# Reading an antibody interface with a bacterial cupin

The surface this antibody Fv covers on its target, a bacterial cupin, is mostly loops and short helical stretches. One part is rich in proline and other hydrophobic side chains, while another is crowded with arginines and acidic residues.

Target sequence: MGRTHQPGQSEFKATLPENIDWKPFPAFPSSVRLAVVVGQPAEAAPYVIRVKVPSGVKLMPHSHPEDRVYTVISGIFYIGLGDQFDGGKLQAYPPGSVIVLPGDTSHFHWAKSGEYVTQVTAIGPLGLEYLDPNDDPRNRGDHRGDRD

Starting binder: VH: EVQLQQSGPELVQPGASVKISCKTSGYFVQFLFIHWVKQSHGKSLEWIGGILMYNGKTSYKQSFKDKATLTVDKSSSTAYMELNSLTSEDSAVYYCATYGFAYWGQGTLVTVSA VL: DILLTQSPAILSVSPGERVSFSCRASQSIDYYLHWFQQRINGSPRLLIEYADILVSGIPSRFSGSGSGTDFTLTINSVESEDIADYYCQQVKKLPTTFGSGTKLEIK

In silico complex, binder last:
Amino acid sequence: MGRTHQPGQSEFKATLPENIDWKPFPAFPSSVRLAVVVGQPAEAAPYVIRVKVPSGVKLMPHSHPEDRVYTVISGIFYIGLGDQFDGGKLQAYPPGSVIVLPGDTSHFHWAKSGEYVTQVTAIGPLGLEYLDPNDDPRNRGDHRGDRD
Amino acid sequence: EVQLQQSGPELVQPGASVKISCKTSGYFVQFLFIHWVKQSHGKSLEWIGGILMYNGKTSYKQSFKDKATLTVDKSSSTAYMELNSLTSEDSAVYYCATYGFAYWGQGTLVTVSA
Amino acid sequence: DILLTQSPAILSVSPGERVSFSCRASQSIDYYLHWFQQRINGSPRLLIEYADILVSGIPSRFSGSGSGTDFTLTINSVESEDIADYYCQQVKKLPTTFGSGTKLEIK
């Protein structure tokens, strides 16, 4: 009877930076890249992802149901708390910073000092809901009724 | 790369129902929002509604709310649209699309014969 | 619903010519406008998102401009493969709506 491991953690595995598999993510602007490093974010199990946000890109106010831990890999990570985008509320975090973001906390980002890359460690399922449906790249249709 | 594969053409009688499928493949398919779009013969596109793959939450254009029913099968990463009480005005090509209309299925021709 | 008016309905041009497609919204949609190409028997193909952002993989001869109510799609040197219908779509306000299209013909 062997030990039960979390999904994606049953074997020794290393992913070198050059082998990170960057792809567009439906819930982000088309220029943003997301890579799954460990696990399956859609499952109720541990996951590790990386998010690359190009210079100047904003991620409008949104929340996640799951608790998240961010590690800044490169660039300056800006995050602000609240339901409305407000550049004056952004706090800047350099590479190596670790940020705990509790689930259901409304927040926003802006790559105002160039491209940044973060790593997110969390327990899935990954969820993402925008406060204003019109800010949701997925919803180029009729999700706005929730905010009227 | 994300791909959308739709079910084949349908020839149906007035008053019947039809169910069209849109099978998704590629990365992040569980996080997709699947739009459905109608294109009547040689005319413009009309948005019907859409559905989130992972939880089945739907959004409908008001004029289609009693005509179309959107569902998903998460395990097969497939979205469905059922059209009820078909009339000749429902004859059209129906598309699914995702990633903010960046990827489109090949379309499904529905013909309602008198 | 926001009405999108495309003009003209048909453009007929020679290969290598510059062509522009017009889309006018019934109210301001800021920059929330997309452009699509649809070849005969084909699916719509997204060319330009958010008025002026060229989609990855689309030839650089395509460009978009405008904001508010008046938008333009431009092909700076038309090629025979560009024969298609062209549609604009607004994504500012529910329900999302499409223009009636402009047909591009090559002489």
């Amino acid at each position: 009877m062997g030990r039960t491991h979390q999904p994606g953690q049953s074997e020794f595995k290393a992913t070198l930076p050059e082998n990170i598999d960057w792809k567009p993510f439906p819930a982000f602007p088309s220029s943003v890249r997301l890579a799954v490093v460990v696990g399956q974010p859609a499952e109720a199990a541990p996951y590790v992802i990386r998010v690359k946000v190009p210079s100047g890109v904003k991620l409008m106010p949104h929340s996640h149901p799951e608790d998240r831990v961010y590690t800044v890999i490169s660039g300056i990570f800006y995050i602000g708390l609240g339901d409305q985008f407000d550049g004056g509320k952004l706090q800047a975090y350099p590479p190596g910073s670790v940020i705990v973001l509790p689930g259901d906390t409304s927040h926003f980002h802006w790559a105002k000092s160039g491209e940044y890359v973060t790593q997110v460690t969390a327990i899935g399922p990954l969820g993402l809901e925008y406060l204003d449906p019109n800010d949701d790249p997925r919803n180029r249709g009729d999700h706005r009724g929730d905010r009227d | 790369e994300v791909q959308l594969q739709q079910s084949g053409p349908e020839l149906v009688q007035p008053g019947a129902s039809v169910k069209i499928s849109c099978k998704t493949s590629g990365y992040f398919v569980q996080f997709l929002f699947i739009h459905w779009v109608k294109q009547s013969h040689g005319k413009s596109l009309e948005w019907i509604g859409g559905i989130l793959m992972y939880n089945g939450k739907t959004s409908y254009k008001q004029s289609f709310k009693d005509k179309a029913t959107l569902t998903v099968d998460k395990s097969s990463s497939t979205a469905y649209m059922e059209l009820n009480s078909l009339t000749s005005e429902d004859s059209a090509v129906y598309y699914c699309a995702t990633y903010g209309f960046a990827y489109w299925g090949q379309g499904t021709l529905v013909t309602v014969s008198a | 619903d926001i009405l999108l008016t495309q003009s003209p309905a048909i453009l007929s041009v020679s290969p290598g010519e510059r062509v522009s497609f017009s889309c006018r919204a019934s109210q301001s949609i800021d920059y929330y406008l997309h452009w699509f190409q649809q070849r005969i028997n084909g699916s719509p193909r997204l060319l330009i998102e958010y008025a002026d952002i060229l989609v990855s993989g689309i030839p650089s001869r395509f460009s978009g401009s405008g904001s508010g109510t008046d938008f333009t799609l431009t092909i700076n040197s038309v090629e025979s493969e560009d024969i298609a219908d062209y549609y604009c779509q607004q994504v500012k306000k529910l329900p999302t709506t499409f223009g009636s299209g402009t047909k591009l013909e090559i002489k």

Every structure and binding outcome here is a computed prediction, with no affinity measurement behind it. The prefixes H: and L: mark the binder's heavy and light chains, and unprefixed residues belong to the target. Numbering is sequential along each chain.

At the start, H:F28 and H:F31 lie against the hydrophobic patch around F25 and P26, H:H35 hydrogen-bonds to the backbone of R138, and the light chain gathers around R140. Each candidate is compared with the baseline, the best design so far.

## H:Y99->W

Q: Is predicted binding worse or better with H:Y99->W?

A: Far better, and this candidate becomes the baseline. The CDR-H3 tyrosine touches P24 and P26 and hydrogen-bonds to the P24 backbone. Tryptophan gives up that bond but covers F25 as well as both prolines. Its broader ring probably suits this nonpolar stretch. Elsewhere, L:L94 meets P133.

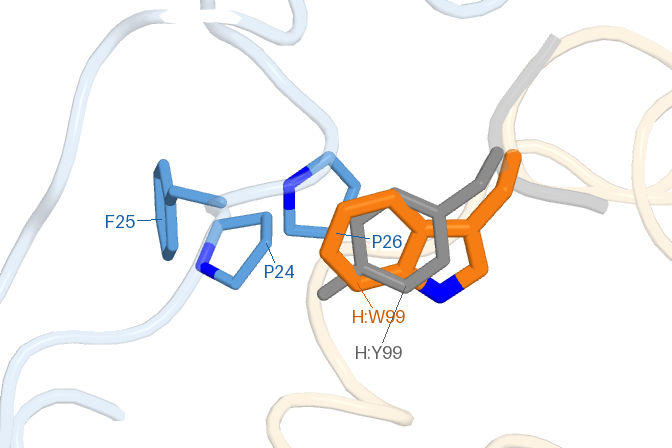
H:Y99->W beside P24, F25 and P26, with the old side chain gray, the new one orange and target residues blue. In every panel, a dashed line is a polar contact in that particular model; the text follows the consensus of the predictions, so the two can differ.

## H:N55->R

Q: Would we regret ordering H:N55->R?

A: Not really; predicted binding is about the same, and the baseline stays. In CDR-H2, a hydrogen bond to E129 becomes a salt bridge. Pairing charges means partly stripping them of water, which may cancel the added attraction.

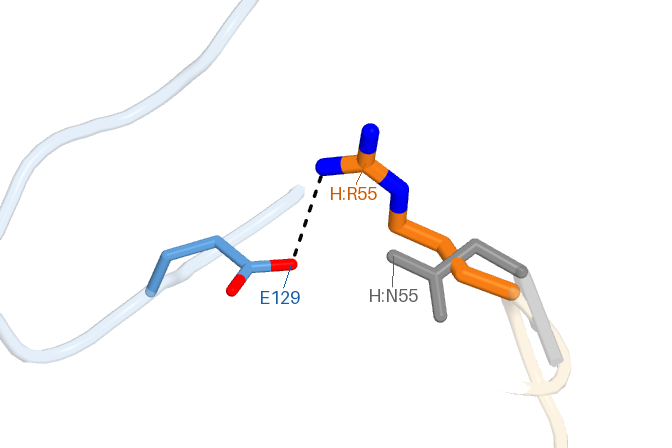
H:N55->R beside the target's E129.

## L:Y32->A

Q: Does L:Y32->A weaken or strengthen the modelled association?

A: It does neither, so we keep tyrosine. This CDR-L1 ring rests on R140 and hydrogen-bonds to R140 and H143, whereas alanine hardly reaches R140. The L:Y50 bond to D142 and the L:L94 contact with P133 also go. A new hydrogen bond from the L:V91 backbone to R140 may partly compensate.

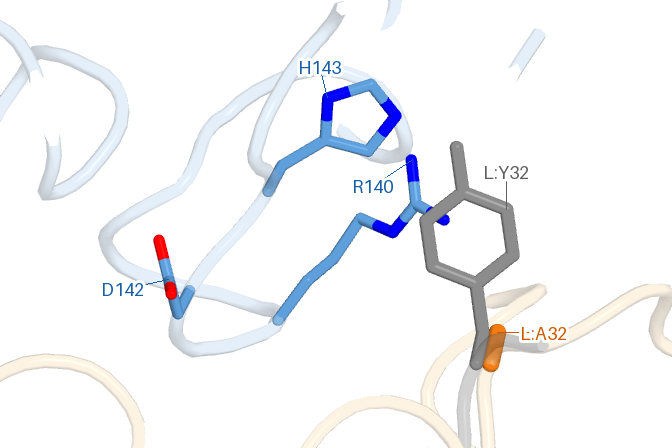
L:Y32->A with R140, D142 and H143.

## L:Y50->R

Q: With L:Y50->R, should we expect worse or better binding?

A: Better, by prediction, and arginine joins the baseline. The CDR-L2 tyrosine hydrogen-bonds to G141 and D142. Arginine trades those bonds for a salt bridge with D142, retaining the packing there and a backbone bond to R147. The charge pair may help in this setting, although the positive R144 is close. Contacts of H:L52 with R138 and L:L94 with P133 are lost.

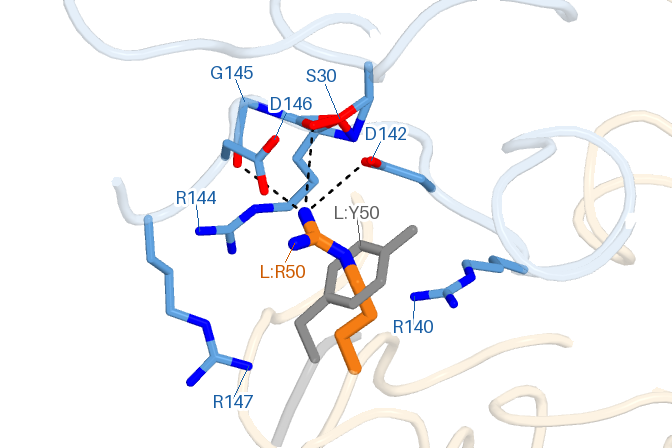
L:Y50->R among target residues including D142, R144 and R147.

## L:Y32->E

Q: Is L:Y32->E an order we would regret?

A: Probably; predicted binding gets worse, and the baseline holds. Tyrosine leans on R140, while glutamate scarcely meets it and forms no salt bridge. H:L52 regains contact with R138. Since alanine is tolerated on an earlier baseline, losing the ring seems an incomplete explanation; a negative charge without a partner may be the cost.

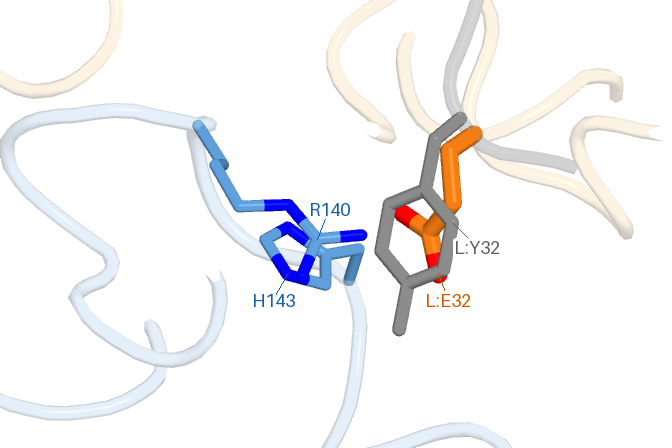
L:Y32->E with R140 and H143.

## H:F33->I

Q: Does H:F33->I loosen or tighten the predicted hold on the target?

A: It tightens it, and we carry isoleucine forward. Both side chains sit against R138 from CDR-H1, and the only new feature elsewhere is L:K92 approaching the like-charged R140. The smaller, branched residue may fit more comfortably, but the contacts do not explain the gain.

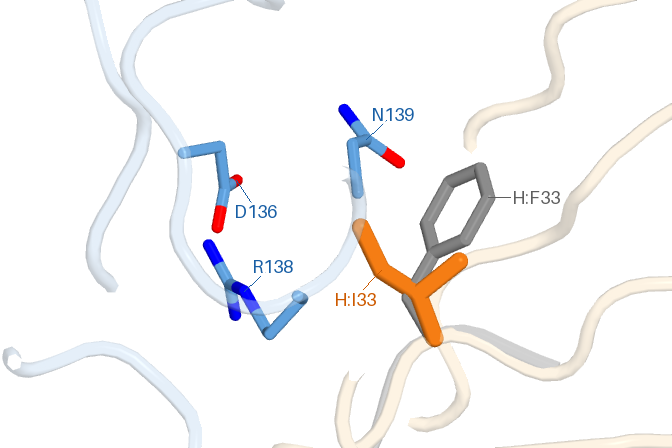
H:F33->I with D136, R138 and N139.

## L:R50->Y

Q: Is computed binding worse or better with the reversal L:R50->Y?

A: Neither, so arginine remains. Tyrosine loses the D142 salt bridge but lies against R140, D142 and H143, and L:E49 reaches D142. The like-charge pairings at R144 and R140 also disappear. With H:I33 present, these effects seem to balance, suggesting that arginine's advantage depends on its surroundings.

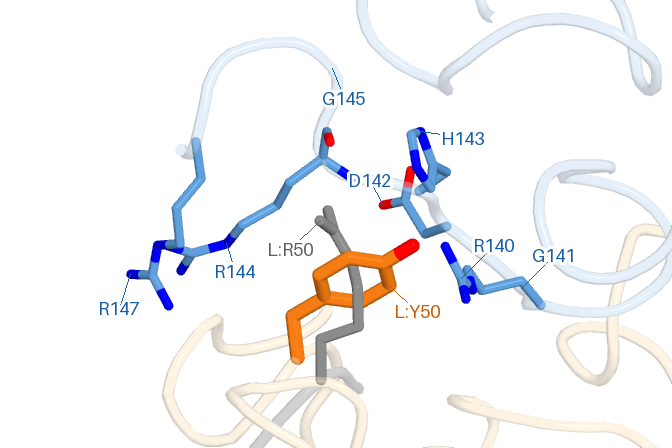
L:R50->Y among target residues including R140, D142, H143 and R144.

## H:G100->F

Q: Would we be sorry to have ordered H:G100->F?

A: Probably; predicted binding is far worse, and glycine stays. This CDR-H3 glycine only grazes P137, R138 and G141, while phenylalanine presses on G141. The ring may crowd the target, or the loop may need a backbone shape that glycine adopts more easily. Sparse contact need not mean spare room.

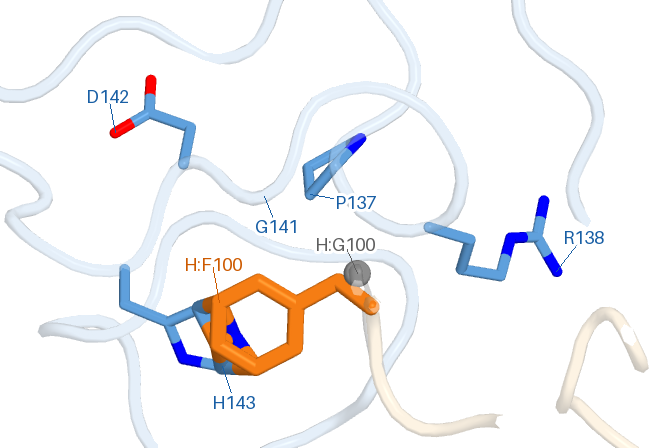
H:G100->F with P137, R138, G141, D142 and H143.

## H:L52->D

Q: Is the modelled association weaker or stronger with H:L52->D?

A: Neither, and the baseline stands. In CDR-H2, leucine just brushes E129 and R138, whereas aspartate forms a salt bridge with R138. H:Y54 gains P125, and L:K92 no longer sits close to R140. However, hydrogen bonds from H:Y54 to L128 and H:N55 to E129 vanish, plausibly offsetting the gains.

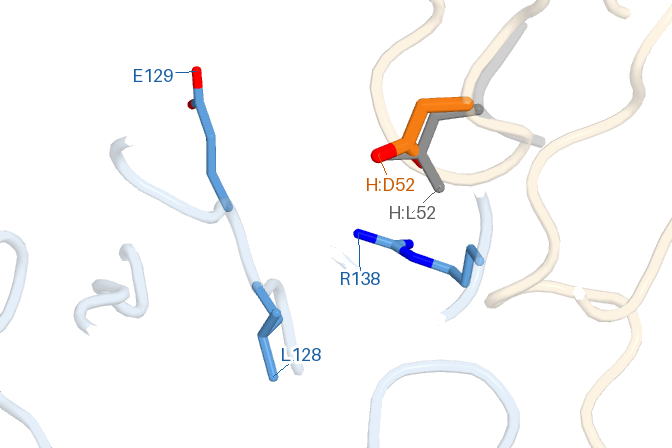
H:L52->D with L128, E129 and R138.

## H:L52->Q

Q: Does H:L52->Q make predicted binding worse or better?

A: Neither; we retain leucine. Glutamine turns a marginal contact with E129 into a hydrogen bond, but H:N55 loses its own bond to that residue. H:K57 settles against E129, and the L:K92 pairing with R140 goes. In effect, E129 appears to swap partners.

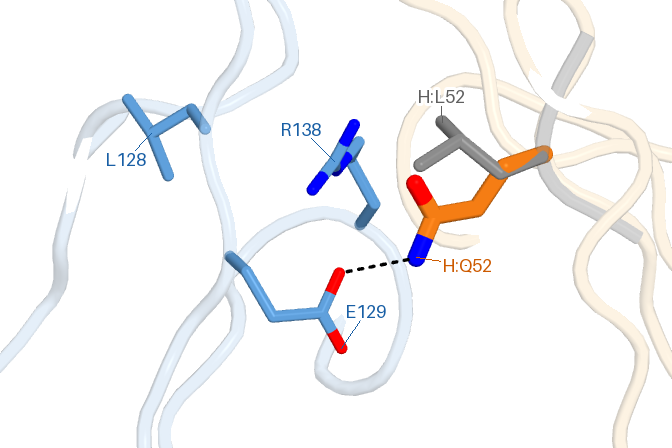
H:L52->Q with L128, E129 and R138.

## L:I53->S

Q: As far as binding goes, would we regret L:I53->S?

A: Not really; the prediction hardly moves, and the baseline is unchanged. Isoleucine in CDR-L2 skims R144, and serine hydrogen-bonds to it. Such a bond may be worth little more than the bonds to water it replaces.

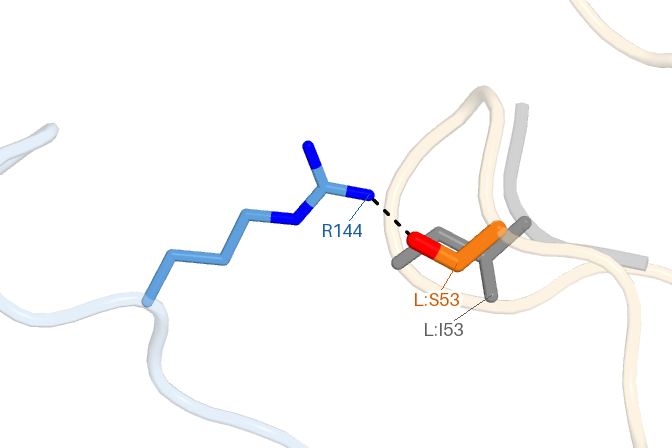
L:I53->S beside R144.

## H:Y54->L

Q: Does H:Y54->L weaken or strengthen the computed association?

A: It does neither, so tyrosine stays. Its ring in CDR-H2 touches G127, and it hydrogen-bonds to the L128 backbone; leucine instead nestles against A42 and P125. The H:N55 bond to E129 is lost, while L:R50 gains a backbone bond to R147. The exchange looks roughly even.

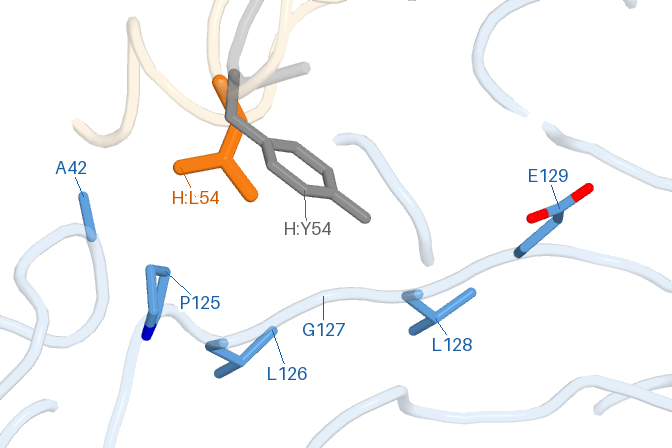
H:Y54->L with A42 and the stretch from P125 to E129.

## L:Y32->W

Q: Is binding expected to be worse or better with L:Y32->W?

A: Neither, and the baseline carries on. Tryptophan keeps the packing against R140 but lacks tyrosine's hydrogen bonds to R140 and D148. Those bonds may matter little, or the separation of L:K92 from R140 may make up for them.

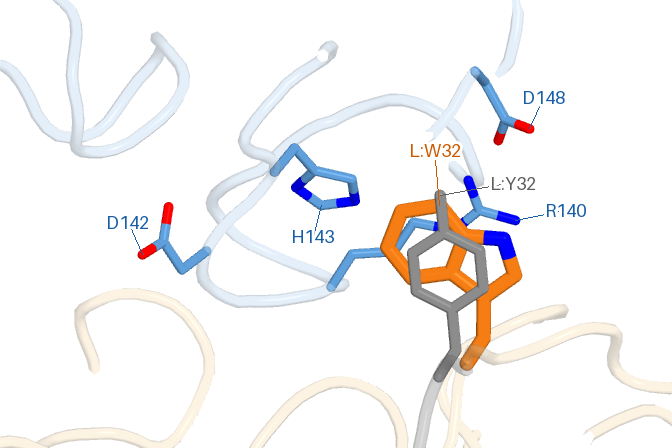
L:Y32->W with R140, D142, H143 and D148.

## L:I53->Q

Q: Would ordering L:I53->Q be cause for regret?

A: Not really; modelled binding is much the same, and we keep isoleucine. Glutamine rests against R144, which isoleucine only just reaches. Together with serine, this suggests that closer contact with R144 from here buys little.

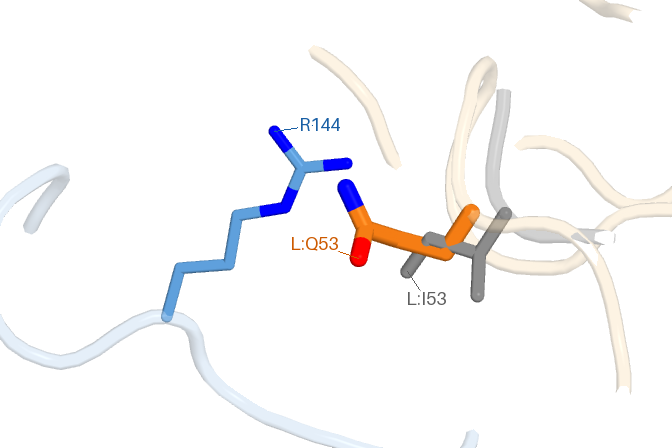
L:I53->Q beside R144.

## L:K92->N

Q: Does L:K92->N weaken or strengthen predicted binding?

A: Neither, so lysine remains. In CDR-L3, asparagine replaces a positive charge near R140 with side-chain and backbone hydrogen bonds to it. That looks favorable on paper, and the contacts do not explain why no gain follows.

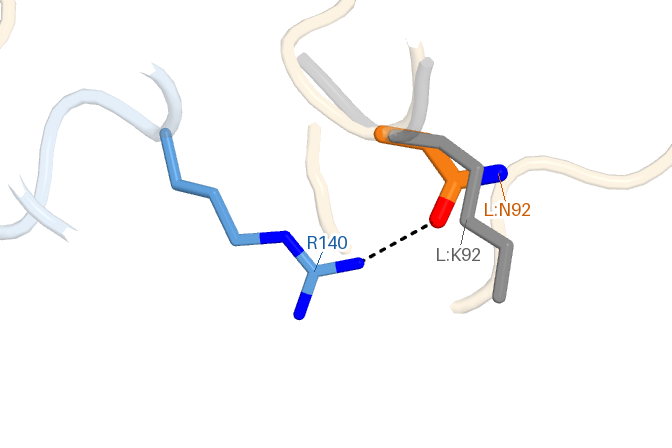
L:K92->N beside R140.

## L:H34->K

Q: Is modelled binding worse or better with L:H34->K?

A: Neither, and the mutation is left behind. In this baseline, the CDR-L1 histidine makes only glancing contact with R140 and G141. Lysine hydrogen-bonds to the R140 backbone, L:I53 meets H143, and L:K92 parts from R140. The cost of placing another positive charge by an arginine may absorb these gains.

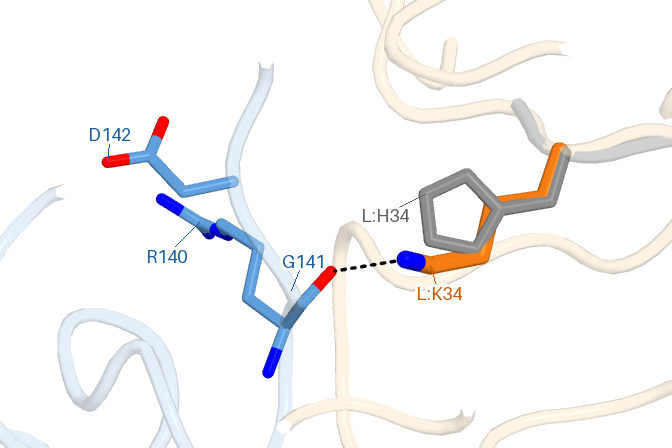
L:H34->K with R140, G141 and D142.

## What this target wants from a binder

The best design overall carries H:Y99->W + L:Y50->R + H:F33->I. It is predicted to bind far better than the start, and its interface is modelled with confidence.

Its sequence: VH: EVQLQQSGPELVQPGASVKISCKTSGYFVQFLIIHWVKQSHGKSLEWIGGILMYNGKTSYKQSFKDKATLTVDKSSSTAYMELNSLTSEDSAVYYCATWGFAYWGQGTLVTVSA VL: DILLTQSPAILSVSPGERVSFSCRASQSIDYYLHWFQQRINGSPRLLIERADILVSGIPSRFSGSGSGTDFTLTINSVESEDIADYYCQQVKKLPTTFGSGTKLEIK

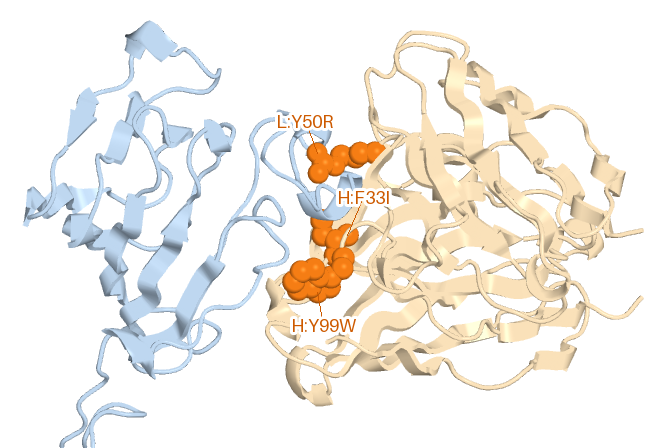
The whole final complex, with the target pale blue, the binder pale orange and the side chains of H:I33, H:W99 and L:R50 as orange spheres.

The predictions favor broad aromatic cover for P24, F25 and P26. H:W99 brings the largest gain, alongside H:F28 and H:F31, whose importance we infer from contacts alone. At R138, they prefer isoleucine to phenylalanine at H:33, with H:H35 bonding to the target's backbone. Facing D142, arginine works at L:50, though tyrosine does about as well once H:I33 is present.

The predictions argue for keeping glycine at H:100 rather than a bulky ring, and against glutamate at L:32, where tyrosine, tryptophan and alanine are all tolerated. New polar contacts with E129, R138, R140 or R144 leave computed binding about level, so judge each added bond together with whatever its neighbors give up.